Designing an antibody Fv against a putative flavodoxin from Amygdalobacter

Target sequence: MKVSVAYYSETGNTQELADMLTAALQTEGAEVYETAVSDVDSSEFLDSDLLVFATPATGTEEIDQIEMQAFIDDIASQLSGRKVFLCGTFGWGDGEYMQAWQEAMADLGCQFAHEPFTCLESPDDEAEDKLAEIAKELFRSI

Starting Fv, with VH and VL each numbered sequentially: VH: EVQLVESGGGLVQPGKSLKLSCEASGFNFSIYGMHWVRQAPGRGLESVAYITGLTGKTKYADAVKGRFTVSRDNAKNLLFLQMNILKSEDTAMYYCARLQSRHSYWGQGTMVTVSS VL: DIQMTQSPSSLPASLGDRVTINCQASQDIRLNLNWYQQKPGKAPKLLIYYANNLADGVPSRFSGSGSGRDSSFTISSLESEDIGSYYCQQLDDPPVTFGPGTKLEIK

Backbone model:
């Protein structure tokens, strides 16, 4: 199974989450292309069985509107029918941005391989354990 | 189409209370944070209150903390602003808004006048 | 709360002028800044989002630039329909806050 992981991170929290997920997926035997969204090669990203997008909540409870949203807009025509997993971190708004994001991605035709995952700020040991469980569940759903 | 319609404004005496309502349509109201923004006559825009969609967490401008309460009824697509202990400084057009980075949606406003 | 300032507060200009309005935030807001136009008696209209992107249907004579604490808004050639008030707005940290406004007038 090949997995692409694109992340946007301001403070490093979401990068840490993406790194934990990548490690969990690699433990399950996945080939992972993990990149900051600013460095992404769209052809390499799209050449996977599972597309993972990771971004923190903004102050308006949205995803990053420039790098992550611009990337999604750029590849939008190629997302219909694709298997997707959404994750990220939040500070104040308790993760509500993820519901709106999931709705927007569903409108693009994405099929969700798993319920999205969010955690408060820096991922802790509980988040790491949950991501390990999610990685196993993602392999079963692909 | 997103539509926001405010109601409940009017003339009120200082020290009294007033409750504003906003009816939302054309979008999934329960997943979006909502704003009240006011504008005194001839003055600039001032955020008054914000409430998240999921858990109803709130933020208030300093000028209204302890006097105003924002709330929502997600089943009825309604946003509320309870305004207590009104002052002449609260005289303004009050807008219901959904404010995102790339998109903004505003109602036409409801006028509140606080005067003896 | 993040405090926003704008300059100038009032801007008389002639048709065809290049107009610049400046905005400053009390802390680093990166690119989380919008610009609005407001006509008398109307709700504000979004012109620029995320510091330098045109909103849908907004003429290309409008532009924005800047990041961090300092941002600017420019009309490359003023038209009569551009009369109104202009506001910057930060969206980096709730509650969203607006600048005090700039009233643009034809002199």

All structures and outcomes described here are computed, and none has been measured in an experiment.

1. What happens on changing VH leucine 99 to arginine and VL proline 94 to tyrosine? Leu99, in CDR-H3, only grazes target Thr60, while Pro94, in CDR-L3, rests against target Gly59 and Trp92. Prediction: The mutant ranks far lower than the starting design, with no reliable binding arrangement. Either larger side chain might crowd these target loops, but their effects cannot be separated.

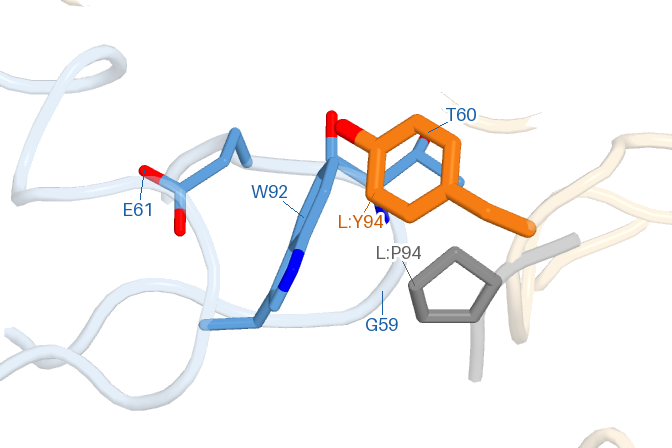
VL proline 94 to tyrosine near target Gly59, Thr60, Glu61 and Trp92, with the old side chain gray, the new one orange and target residues blue. Dashes in these pictures mark polar contacts in a single prediction; only those that persist from model to model count as bonds in the text.

2. How does the starting design respond to changing VH tyrosine 50 to glycine? This CDR-H2 tyrosine lies against target Trp92. Prediction: The modelled interaction gets much weaker, and the Fv has no dependable placement. Glycine has no side chain, so it probably leaves a gap beside the tryptophan.

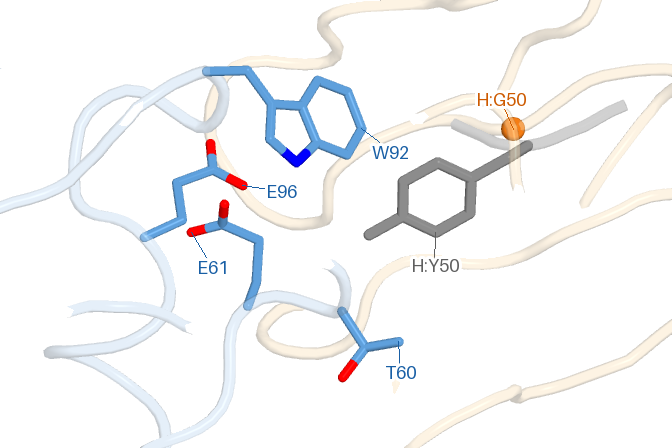
VH tyrosine 50 to glycine, with target Thr60, Glu61, Trp92 and Glu96.

3. What about VH threonine 52 to proline, in the same loop? Thr52 touches target Trp92 and Glu96. Prediction: This mutant ranks far below the starting design, and how it would dock is uncertain. Proline restricts the backbone and lacks an amide hydrogen, which may distort the stretch of CDR-H2 that hydrogen-bonds to Glu96.

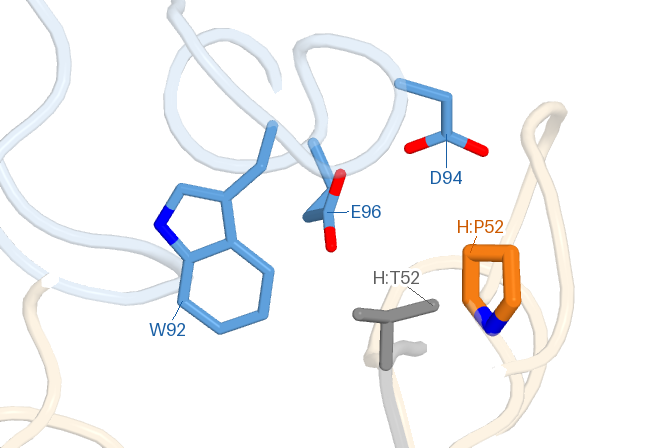
VH threonine 52 to proline, with target Trp92, Asp94 and Glu96.

4. What follows from changing VH isoleucine 31 to glutamine? Ile31, in CDR-H1, sits against Gln99, Ala100 and Glu103 on a target helix. Prediction: Binding is expected to be much weaker, and no convincing complex emerges. A compact hydrophobic side chain probably suits the surface around Ala100 better than a flexible polar one.

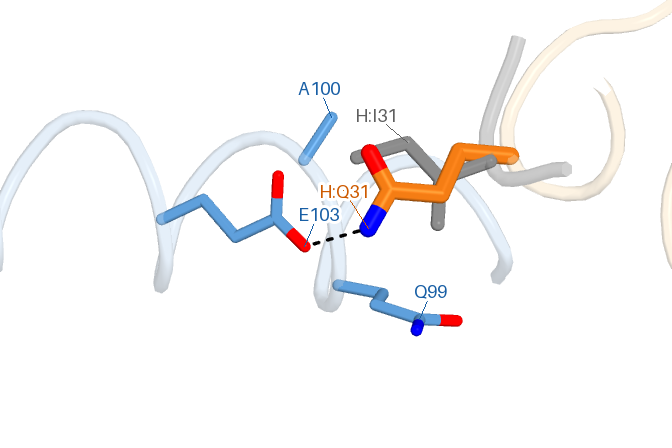
VH isoleucine 31 to glutamine, with target Gln99, Ala100 and Glu103.

5. Does changing VH leucine 54 to isoleucine make a difference? Leu54, in CDR-H2, leans on target Glu96 and hydrogen-bonds to it through its own backbone. Prediction: The mutant ranks higher and becomes the current lead. Ile54 keeps those contacts and also reaches target Gln99. Branching closer to the backbone may fit the same hydrophobic bulk more snugly against the helix.

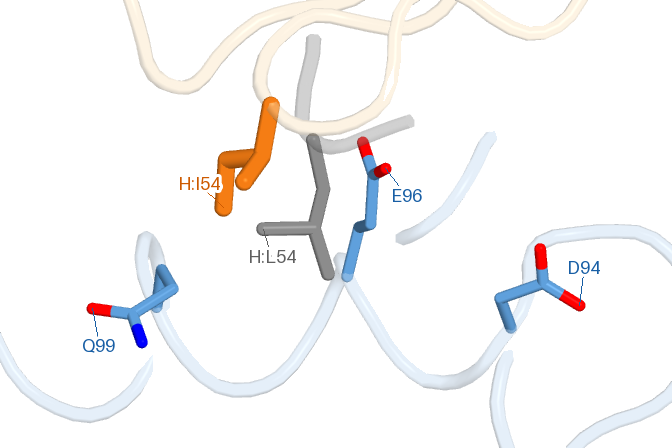
VH leucine 54 to isoleucine, with target Asp94, Glu96 and Gln99.

6. How does the current lead fare with VH threonine 55 to tyrosine and VH serine 101 to asparagine? Thr55 now touches target Glu96, hydrogen-bonding through both backbone and side chain. Ser101, in CDR-H3, makes a backbone hydrogen bond to target Glu62 and touches Gln65. Prediction: The modelled interaction gets weaker, so neither replacement is kept. Both backbone bonds survive, and Tyr55 lies against Asp94 and Glu96, but the side-chain bond to Glu96 and the Gln65 contact disappear. Either loss could be responsible.

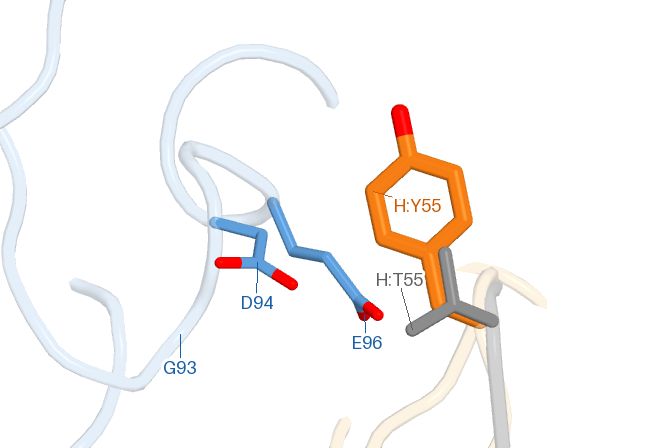
VH threonine 55 to tyrosine, with target Gly93, Asp94 and Glu96.

7. What comes of changing VH threonine 52 to leucine? In the current lead, Thr52 touches target Trp92 and hydrogen-bonds to Glu96. Prediction: This mutant is predicted to bind more tightly and takes over as the current lead. Leu52 gives up the hydrogen bond but fits against Trp92, Gly93 and Glu96. Fuller nonpolar packing seems to outweigh the lost bond, without the backbone restriction of proline.

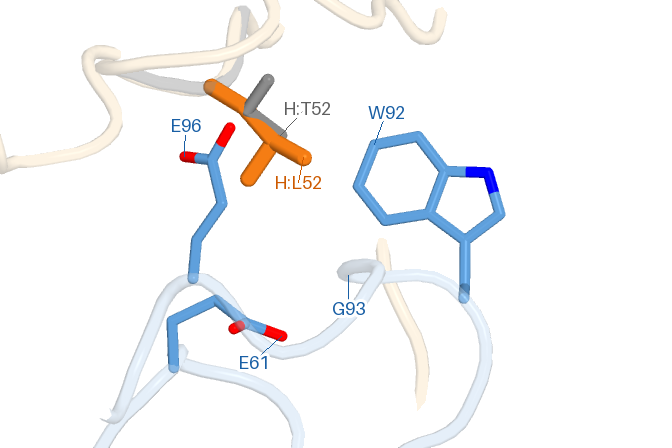
VH threonine 52 to leucine, with target Glu61, Trp92, Gly93 and Glu96.

8. And VH threonine 55 to serine? Thr55 still presses on target Glu96 and bonds to it through backbone and hydroxyl. Prediction: The modelled interaction gets stronger, and Ser55 joins Leu52 and Ile54 in the current lead. Serine preserves the hydrogen bonding while shedding the packing contact. A small hydroxyl side chain may be all this spot needs, and losing the methyl group could ease its approach to the carboxylate.

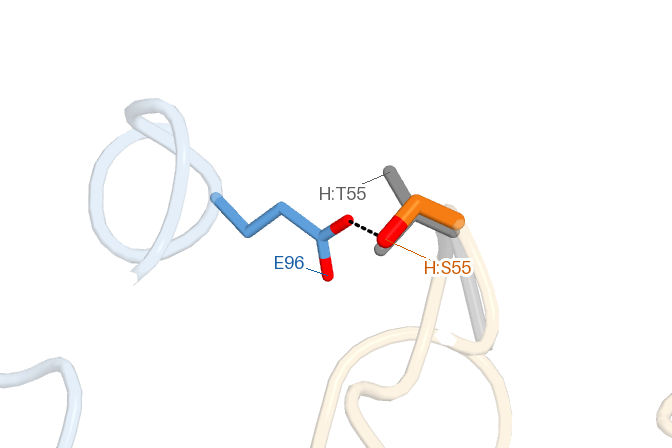
VH threonine 55 to serine, with target Glu96.

9. What if VH leucine 99 to arginine is paired with VL leucine 91 to tyrosine? Leu99 brushes target Thr60, and Leu91, in CDR-L3, rests on it. Prediction: The pair ranks far lower and is dropped. Arg99 still only skims Thr60, while Tyr91 touches both Gly59 and Thr60, so these contacts do not explain the fall. Arg99 is suspect because mutant 1 shares it, but it is not tested alone.

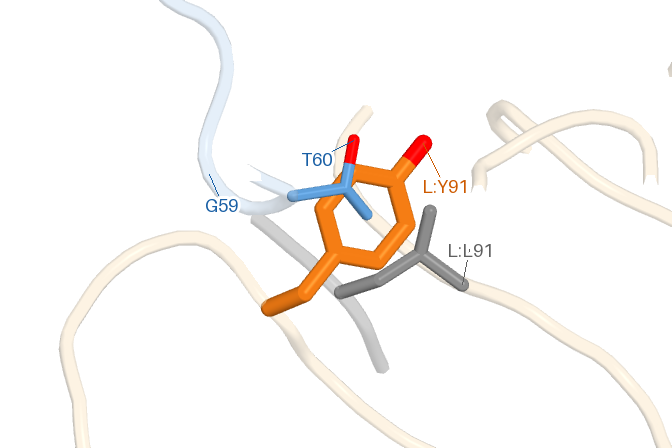
VL leucine 91 to tyrosine, with target Gly59 and Thr60.

10. What is the effect of VL leucine 91 to asparagine? The leucine's partner is target Thr60. Prediction: The ranking is about the same, and the current lead stays. Asn91 maintains the Thr60 contact, although VL Arg30 no longer packs against target Glu10. Position 91 apparently tolerates a polar side chain of similar size.

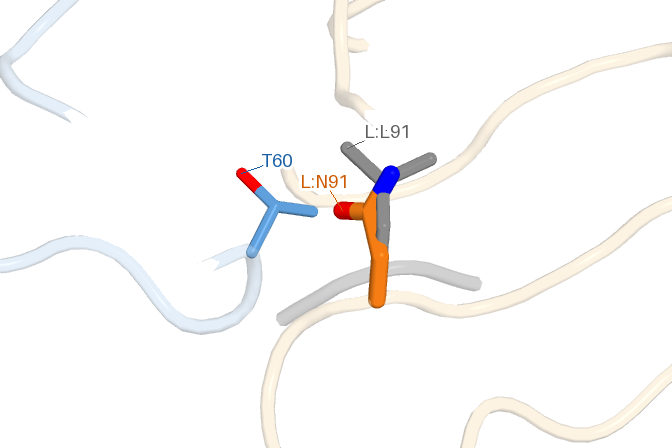
VL leucine 91 to asparagine, with target Thr60.

11. Does changing VL asparagine 32 to histidine matter? This CDR-L1 residue has no consistent contact with the target. Prediction: The modelled interaction is essentially unchanged, and the replacement is not adopted. His32 just reaches target Glu10, probably too lightly to contribute.

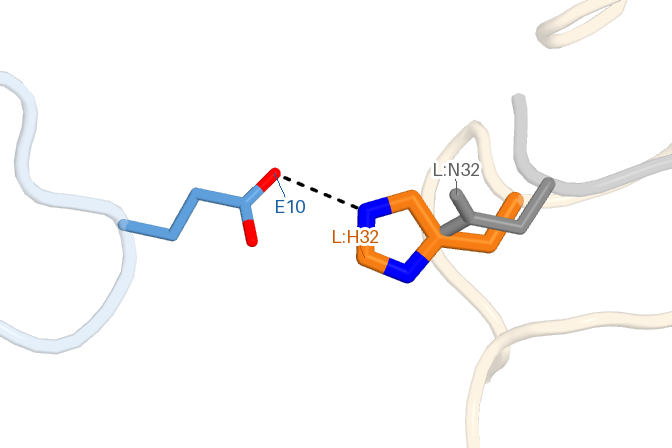
VL asparagine 32 to histidine, with target Glu10.

12. How do VH tyrosine 50 to isoleucine and VH serine 101 to aspartate behave together? Tyr50 lies on target Trp92, and Ser101 hydrogen-bonds to target Glu62 through backbone and side chain. Prediction: The mutant is predicted to bind far more weakly and is set aside. Ile50 still touches Trp92. Asp101 keeps the backbone bond, touches Glu62 and Gln65, and adds hydrogen bonds to Thr58 and Thr60, but it brings negative charge close to Glu62. Elsewhere, VL Tyr49 meets target Ile66, and VH Gly53 loses its backbone bond to Glu96. Charge repulsion, loss of the aromatic ring, or both may outweigh the added contacts.

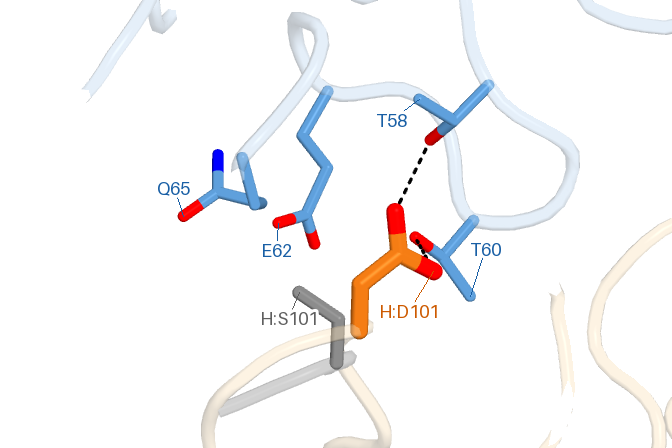
VH serine 101 to aspartate, with target Thr58, Thr60, Glu62 and Gln65.

13. What results from combining VL asparagine 32 to histidine with VL alanine 55 to leucine? Neither Asn32 nor Ala55, in CDR-L2, touches the target consistently. Prediction: The mutant ranks higher, and both replacements enter the current lead. Neither new residue makes a lasting target contact, so contacts leave the gain unexplained. Since His32 alone makes little difference, Leu55 or the combination probably helps, perhaps through packing within the Fv.

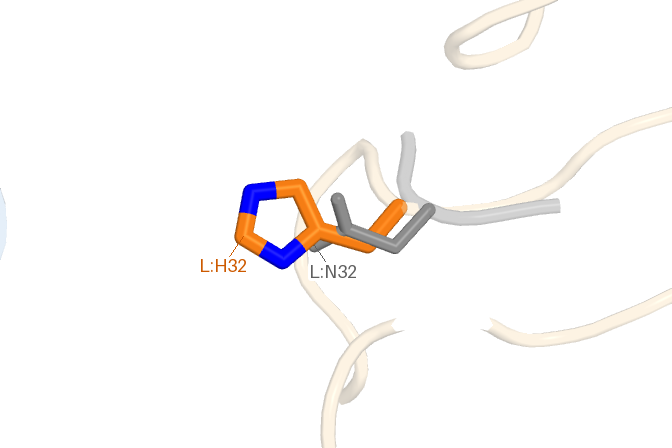
VL asparagine 32 to histidine, with no target residue near enough to be drawn.

14. How does changing VH leucine 52 to glycine play out? Leu52 now nestles among target Glu61, Trp92, Gly93 and Glu96. Prediction: The modelled interaction gets far weaker, with no reliable docking arrangement, so Leu52 stays. Glycine probably empties the space that leucine fills better than threonine, and it may also loosen the loop.

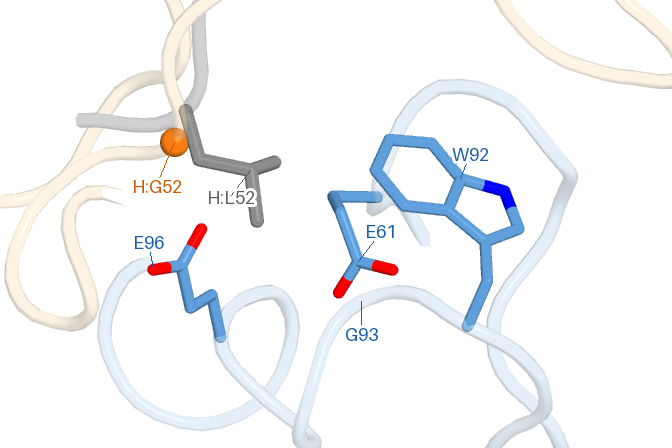
VH leucine 52 to glycine, with target Glu61, Trp92, Gly93 and Glu96.

15. What does VH threonine 58 to phenylalanine do? This CDR-H2 threonine makes only glancing contact with target Trp92. Prediction: The mutant ranks about level with the current lead, which is retained. Phe58 is just as marginal to Trp92, suggesting that an aromatic ring adds little from this position.

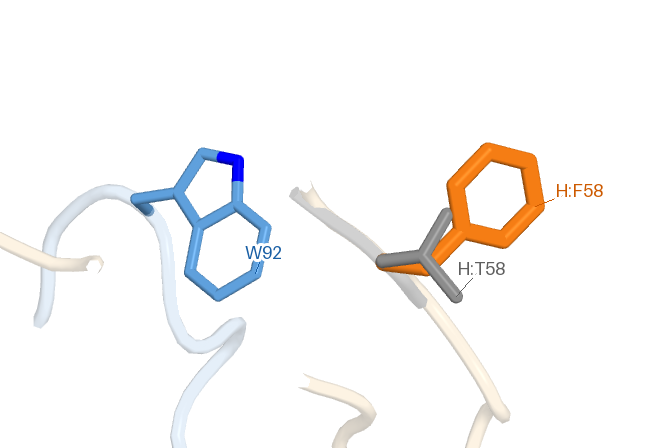
VH threonine 58 to phenylalanine, with target Trp92.

The best design overall is mutant 13, carrying VH Leu52, Ile54 and Ser55 with VL His32 and Leu55. It ranks far higher than the starting design, and its interface is predicted with confidence.

Final sequence: VH: EVQLVESGGGLVQPGKSLKLSCEASGFNFSIYGMHWVRQAPGRGLESVAYILGISGKTKYADAVKGRFTVSRDNAKNLLFLQMNILKSEDTAMYYCARLQSRHSYWGQGTMVTVSS VL: DIQMTQSPSSLPASLGDRVTINCQASQDIRLHLNWYQQKPGKAPKLLIYYANNLLDGVPSRFSGSGSGRDSSFTISSLESEDIGSYYCQQLDDPPVTFGPGTKLEIK

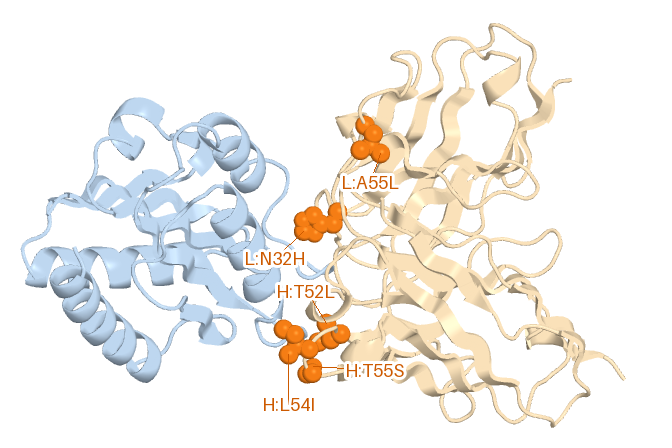
The whole final complex, with the target pale blue, the binder pale orange and side chains that differ from the start as orange spheres.

What does this target want from a binder? The predictions favor a close fit of CDR-H2 around target Trp92 and Glu96: tyrosine at VH 50, leucine at VH 52, isoleucine at VH 54 and a small hydroxyl side chain at VH 55. They also favor hydrophobic VH Ile31 against target Gln99 and Ala100, and are consistent with keeping small, neutral VH Ser101 beside target Glu62.

Around this core, the modelled salt bridges pair VH Lys57 with target Asp94, VH Arg102 with target Asp73, and VL Arg30 with target Glu10, though no mutant replaces these residues. VL Leu55 with His32 appears to help indirectly, while VL 91 accepts asparagine and VH 58 accepts phenylalanine without gain.

The predictions argue against glycine at VH 50 or 52, proline at VH 52 and glutamine at VH 31. Arginine at VH 99, tyrosine at VH 55, VL 91 or VL 94, isoleucine at VH 50, and asparagine or aspartate at VH 101 also warrant caution, although each ranks lower only as part of a pair.